# Substitutions in a minibinder against a tetratricopeptide repeat protein

The target was a tetratricopeptide repeat protein from Pseudomonadota, possibly a single domain of it.

Target sequence: MKTLLRIASYLLVMAVGLGAGFYFGTGINKATAEAFDMAEFEYYAAHVETQLSEGTDATREEAIHTFLALIEKRKARPNELFTEKILAADSALSYARLAALAQKRGATQEAQQYLKRAESFCPQIGWQECSAEKITSMVQRLDKQGIFKAGAGK

Starting minibinder sequence: SRFLFRRLAYVYKRYGGLDSDEAIEATAAILAPPKSDDQVEERLLRFGLDPDSPTLARIKRRARELRPRR

Here is the predicted structure of the unmutated complex.
Amino acid sequence: MKTLLRIASYLLVMAVGLGAGFYFGTGINKATAEAFDMAEFEYYAAHVETQLSEGTDATREEAIHTFLALIEKRKARPNELFTEKILAADSALSYARLAALAQKRGATQEAQQYLKRAESFCPQIGWQECSAEKITSMVQRLDKQGIFKAGAGK
Amino acid sequence: SRFLFRRLAYVYKRYGGLDSDEAIEATAAILAPPKSDDQVEERLLRFGLDPDSPTLARIKRRARELRPRR
């Protein structure tokens, strides 16, 4: 009788300790994964910025495609720091930049497909009167010293 | 740069958006160095602000005022 009660108490204490350890361990792992995801996102976004200012049209396209692939990966694991709105805004600008680069290559059909995709993000972003045309005008203004600079990317 | 969107999200949460004078000052301080007006605007657009927003314009102007001269 007393030995059985002592064993049961020991097992209960162990179960509580293991449960608490598992709970705190999963919380720490989640925070670490979120920090890594944020650092990765900021790194590839910075790489796009560098290639837009200093790269060729080919390295710009490559950087943007890599960043878009990361955004798709992040949609499967969103967090409070990277909302649907932020991911959609980054996607829309990225596709409009790919459209501009495709148009520079003479790939007009590809450019139109990218513009359609950029516009498809308008509902998640919520920009007033959002359209492919508005997003294109934004990119033209933002990248005046990059994609649209005379002689840039040559 | 790995802290940029986390810092903006903190300001947004603390002030209930980016429209208050305090939020505008804090956001401009985060974005001012070493970014140009176009770089400031891009970050705000990527954060989801409307390009025609008065708040975006105010943050841009204040960041310019805080930016060191060359």

All structures and effects on binding were predicted computationally, and none was measured.

(1) The mutant carrying Arg2 to His, Glu42 to Val and Asp52 to Trp was predicted to bind far less tightly than the starting design, which remained the current lead. Binder Val42 still touched target Leu142 but could not form the salt bridge to target Arg97, and Trp52 gave up the one to target Lys134. Position 2 stayed peripheral. The lost charge pairs may have contributed, but neither was tested alone.

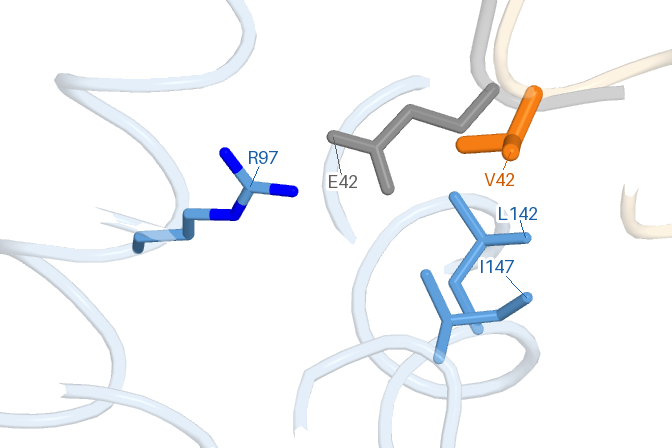
Glu42 to Val, with the old side chain gray, the new one orange, and target Arg97, Leu142 and Ile147 blue. Each close-up shows one of several predicted models, with close polar atoms joined by dashes; the description keeps to bonds found in a majority of the models.

(2) For predicted binding, Arg43 to Glu with Asp52 to Glu was detrimental. Binder Glu52 preserved the salt bridge to target Lys134. At position 43, however, a salt bridge to target Glu49 became a close approach of two negative charges, the likelier cause.

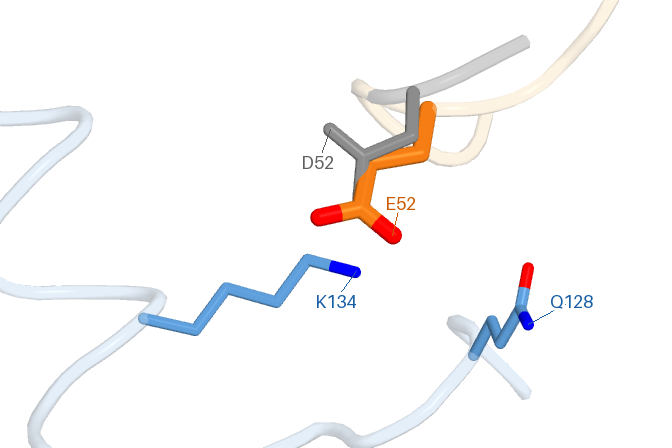
Asp52 to Glu, beside target Gln128 and Lys134.

(3) With Arg6 to Tyr, Glu41 to Tyr and Arg46 to Gln in place, the current lead remained by far the better predicted binder. Binder Tyr41 lost the salt bridge to target Arg141, and Gln46 replaced bridges to target Glu49 and Asp90 with a hydrogen bond to the latter. Tyr6 traded target Leu81 for Ala35. Weaker charge pairing along the binder's third helix was a plausible explanation.

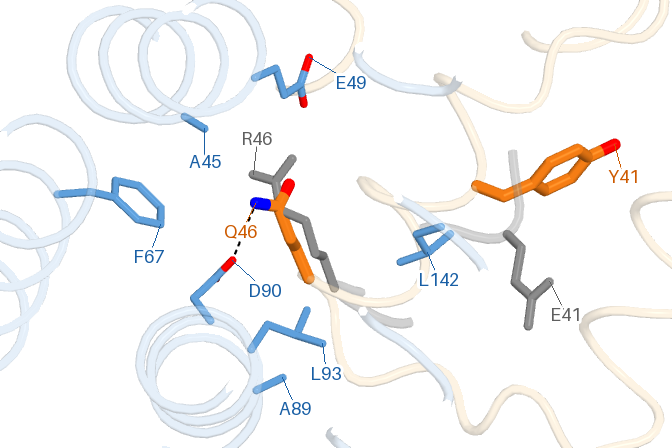
Arg46 to Gln and Glu41 to Tyr, with target residues including Glu49, Asp90 and Leu142.

(4) Arg6 to Val with Pro51 to Val was modelled as probably a much worse binder. In the binder's loop, Pro51 had rested against target Trp127, Lys134 and Met138, whereas valine reached only Met138. Val6 kept target Met38 but lost Leu81. Packing thus thinned at two separate sites, and either could have mattered.

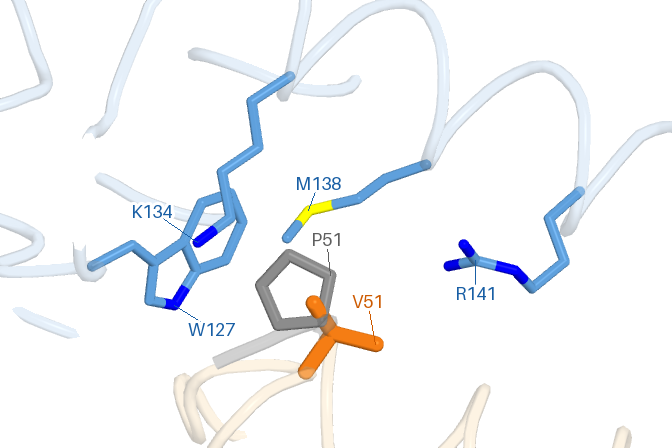
Pro51 to Val, with target Trp127, Lys134, Met138 and Arg141.

(5) In terms of computed binding, Arg6 to Phe, Pro34 to Leu and Asp38 to Leu together were an improvement, and this mutant became the current lead. Binder Phe6 lay against target Met38, without arginine's contact with Leu81, and neighbouring Phe5 now reached Met38 too. Leu34 made no lasting contact, and Leu38 only grazed the target. Better nonpolar packing around the methionine may have helped.

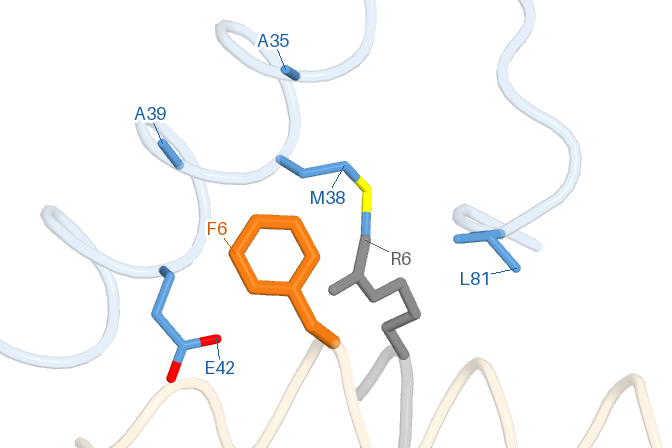
Arg6 to Phe, with target residues including Met38, Glu42 and Leu81.

(6) Leu4 to Ile, Leu49 to Val and Pro68 to Ala were expected to leave binding about as it was, and were not kept. Binder positions 4 and 49 retained their backbone hydrogen bonds to target Glu42 and Trp127, respectively, as suits interactions that need no particular side chain. Position 68 stayed off the interface.

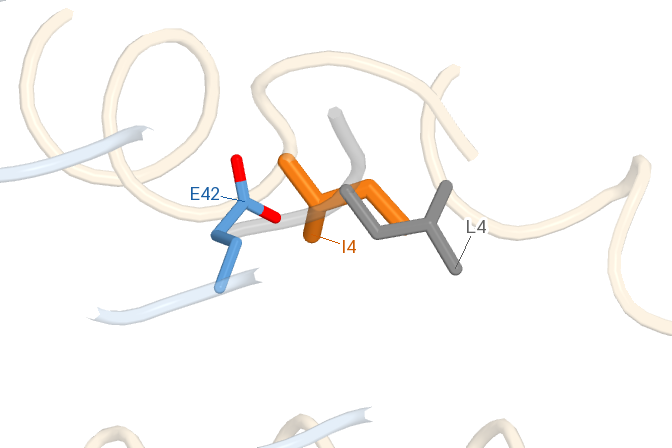
Leu4 to Ile, beside target Glu42.

(7) The mutant with Tyr10 to Leu, Pro33 to Glu and Leu56 to Phe was predicted to bind more tightly and became the current lead. None of these positions touched the target consistently before or after, so direct contacts did not explain the gain. Elsewhere, binder Leu38 settled against target Leu142 and binder Leu45 against target Trp127, suggesting an indirect adjustment.

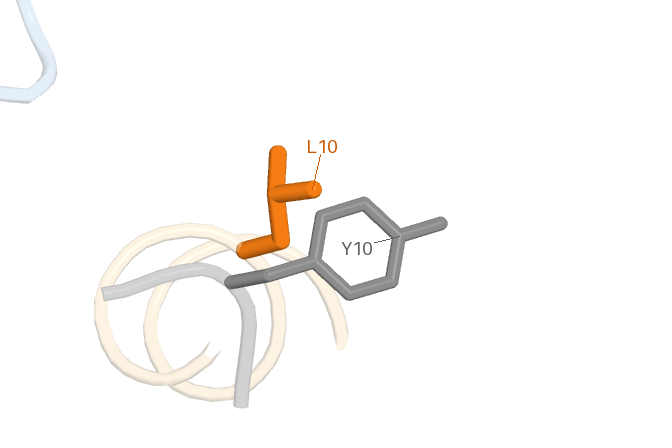
Tyr10 to Leu, with no target residue near enough to be drawn.

(8) As far as modelled binding went, Glu42 to Asp with Leu45 to Phe was strongly detrimental. The binder's shorter Asp42 lost the salt bridge to target Arg97 while staying near the like-charged target Glu49. Phe45 added target Leu93 and Leu142 to the leucine's existing partners, but this wider contact did not rescue the pair.

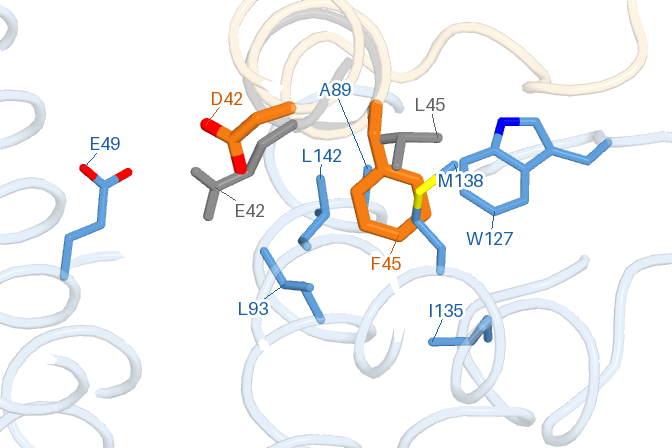
Leu45 to Phe and Glu42 to Asp, with target residues including Glu49, Leu93, Trp127 and Met138.

(9) When Leu38 to Ala, Leu45 to Phe and Arg46 to Lys were introduced, the current lead stayed the better predicted binder. Binder Ala38 gave up most of the packing on target Arg141 and Leu142. Lys46 kept the salt bridge to target Glu49 but not to Asp90. Phe45 again reached target Leu93, and binder Leu49 lost its backbone hydrogen bond to target Trp127. These effects could not be separated.

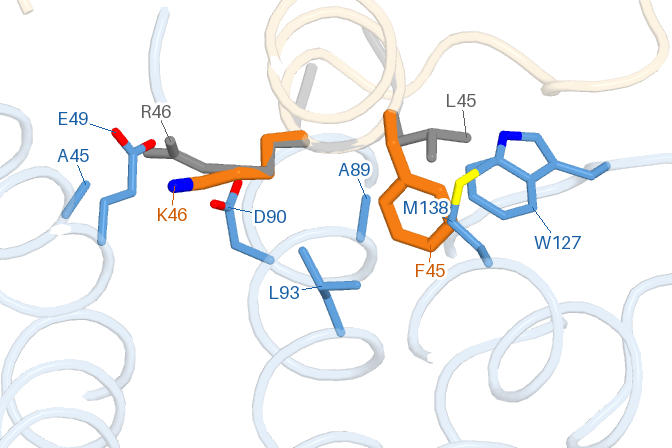
Arg46 to Lys and Leu45 to Phe, with target residues including Glu49, Asp90, Leu93 and Trp127.

(10) Ala9 to Asp, Leu45 to Met and Leu49 to His gave what was computed to be probably a worse binder. Binder Asp9 put a charge against the nonpolar target Leu81, and Met45 exchanged target Trp127 for Leu142. His49 preserved its backbone hydrogen bond, but binder Leu4 lost its own to target Glu42. A poorer fit to either nonpolar patch could have been responsible.

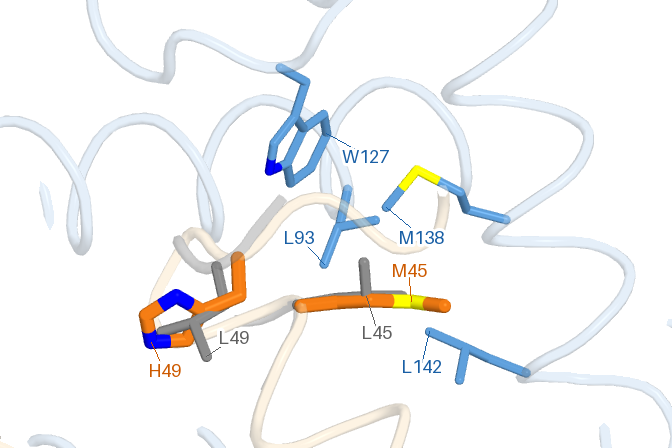
Leu45 to Met and Leu49 to His, with target Leu93, Trp127, Met138 and Leu142.

(11) In predicted binding, Phe5 to Glu, Phe47 to Trp and Asp50 to Tyr were a step backward. Binder Glu5 kept its backbone hydrogen bond but lost the ring's contacts with target Met38, Phe41 and Ile86, a hydrophobic surface ill suited to a carboxylate. Trp47 still met target Ile86. Tyr50 lost the hydrogen bond to the backbone of target Gln128, and binder Asp52 parted from target Lys134, so the loop may have shared the cost.

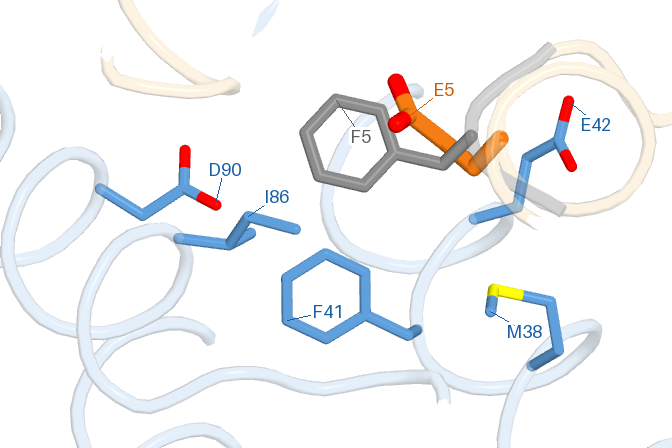
Phe5 to Glu, with target residues including Met38, Phe41 and Ile86.

(12) Ala9 to Trp with Arg46 to Leu was expected to leave binding roughly unchanged and was not carried forward. Binder Leu46 gave up the salt bridges to target Glu49 and Asp90 but lay against Asp90 and Leu93. Trp9 added packing on target Glu80 and a hydrogen bond to its backbone. The new contacts may have offset the lost charge pairs.

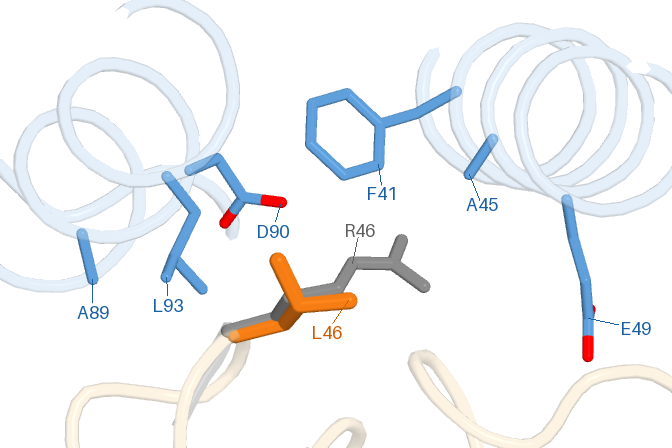
Arg46 to Leu, with target residues including Glu49, Asp90 and Leu93.

(13) The mutant combining Lys13 to Met, Glu42 to Phe and Pro51 to Glu was predicted to bind far less tightly than the current lead. Binder Met13 and Phe42 lost salt bridges to target Glu80 and Arg97, respectively. Glu51 gained one to target Arg141 but left target Trp127 and Met138. As in mutant 4, the result was consistent with a role for proline's packing or rigidity.

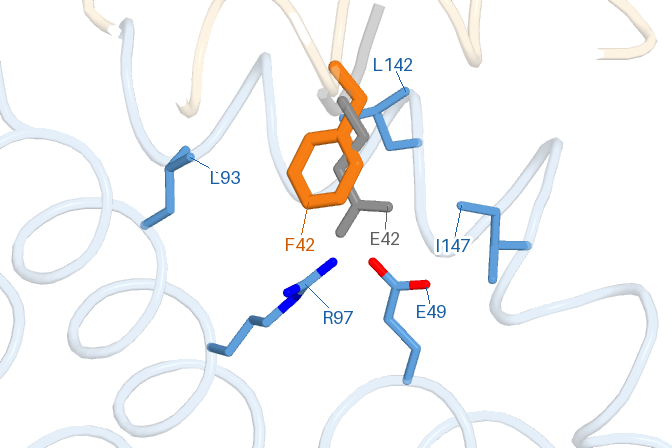
Glu42 to Phe, with target residues including Arg97 and Leu142.

(14) For computed binding, Glu42 to Gly, Phe47 to Met and Leu49 to Asn were about neutral, and the current lead was retained. Binder Met47 still contacted target Ile86, and Asn49 kept the backbone hydrogen bond to target Trp127. Gly42 removed both the salt bridge to target Arg97 and the like-charge approach to target Glu49. That bridge therefore appeared dispensable, and its loss alone was unlikely to explain mutants 1, 8 and 13.

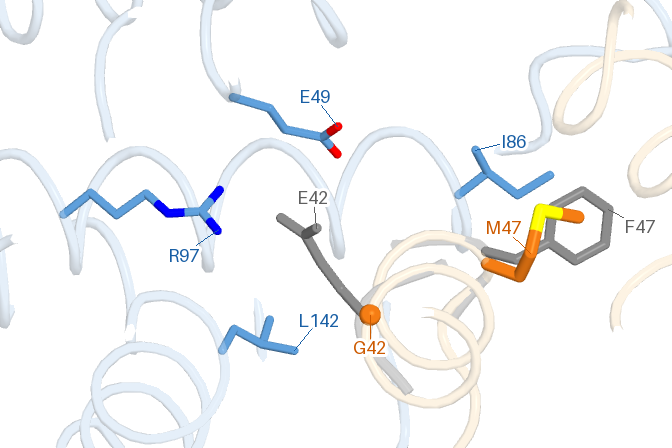
Glu42 to Gly and Phe47 to Met, with target Glu49, Ile86, Arg97 and Leu142.

(15) With Arg43 to Gln and Leu49 to Val, the current lead was outperformed in predicted binding, and both substitutions were kept. Binder Gln43 lost the salt bridge to target Glu49 without adding the negative charge seen in mutant 2, and Val49 maintained its backbone hydrogen bond. In the binder's first helix, Phe6 gained a backbone hydrogen bond to target Glu42, and Tyr12 met target Thr83. The benefit may thus have been indirect.

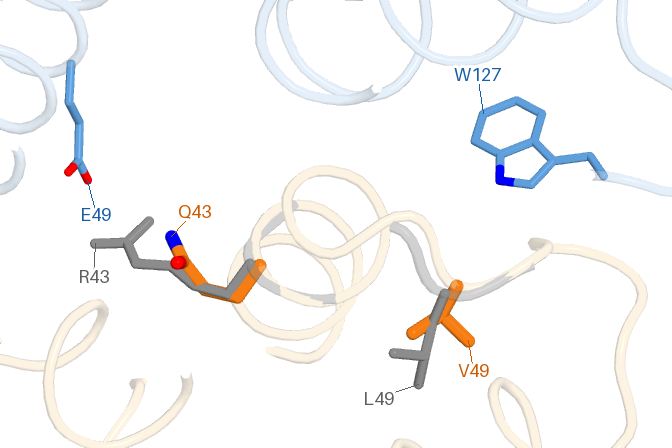
Leu49 to Val and Arg43 to Gln, with target Glu49 and Trp127.

(16) Lys13 to Glu with Arg46 to His was expected to weaken binding and was not kept. Binder Glu13 turned a salt bridge with target Glu80 into a pairing of like charges. His46 formed hydrogen bonds to target Asp90 and Arg97 in place of the salt bridge to Asp90. Since mutant 12 had tolerated losing Arg46, the charge reversal was a plausible, though unisolated, cause.

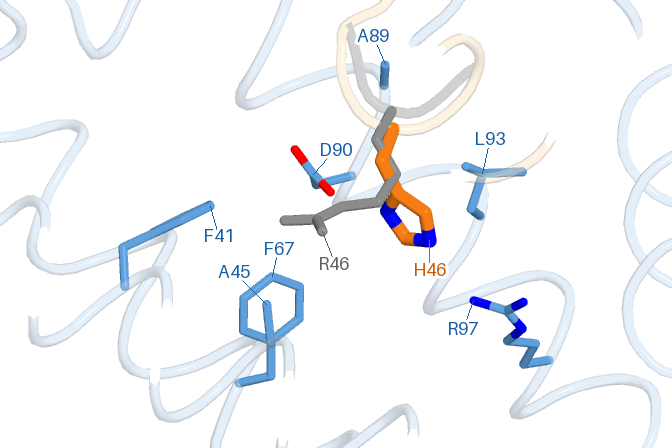
Arg46 to His, with target residues including Asp90, Leu93 and Arg97.

The best design was mutant 15, which also carried the substitutions of mutants 5 and 7. It was predicted to bind far better than the starting design, and its interface was modelled with confidence.

Final sequence: SRFLFFRLALVYKRYGGLDSDEAIEATAAILAELKSDLQVEEQLLRFGVDPDSPTFARIKRRARELRPRR

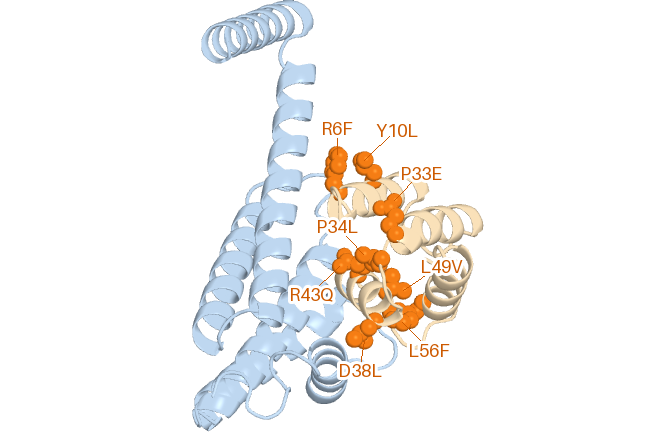
The final complex, with the target pale blue, the binder pale orange and the substituted side chains as orange spheres.

Overall, the predictions favored a binder that covered two nonpolar patches. In the first helix, this meant aromatic Phe5 and Phe6 against the surface formed by target Met38, Phe41, Leu81 and Ile86, supported by binder Leu10 and Tyr12. In the third helix and following loop, it meant Leu38, Leu45 and Pro51 over target Trp127, Met138 and Leu142. Binder position 49 bonded through its backbone and accepted leucine, valine or asparagine.

Around these patches, the favored design paired binder Lys13, Glu41, Arg46 and Asp52 with target Glu80, Arg141, Asp90 and Lys134, respectively. Not every salt bridge appeared necessary, since those at binder positions 42, 43 and 46 were each lost in a mutant that fared at least as well as the current lead. The predictions disfavored mutants with acidic residues at binder positions 5, 9, 13 or 43, with phenylalanine or methionine at 45, or without Pro51. Because every mutant combined substitutions, these preferences for individual positions remained inferences.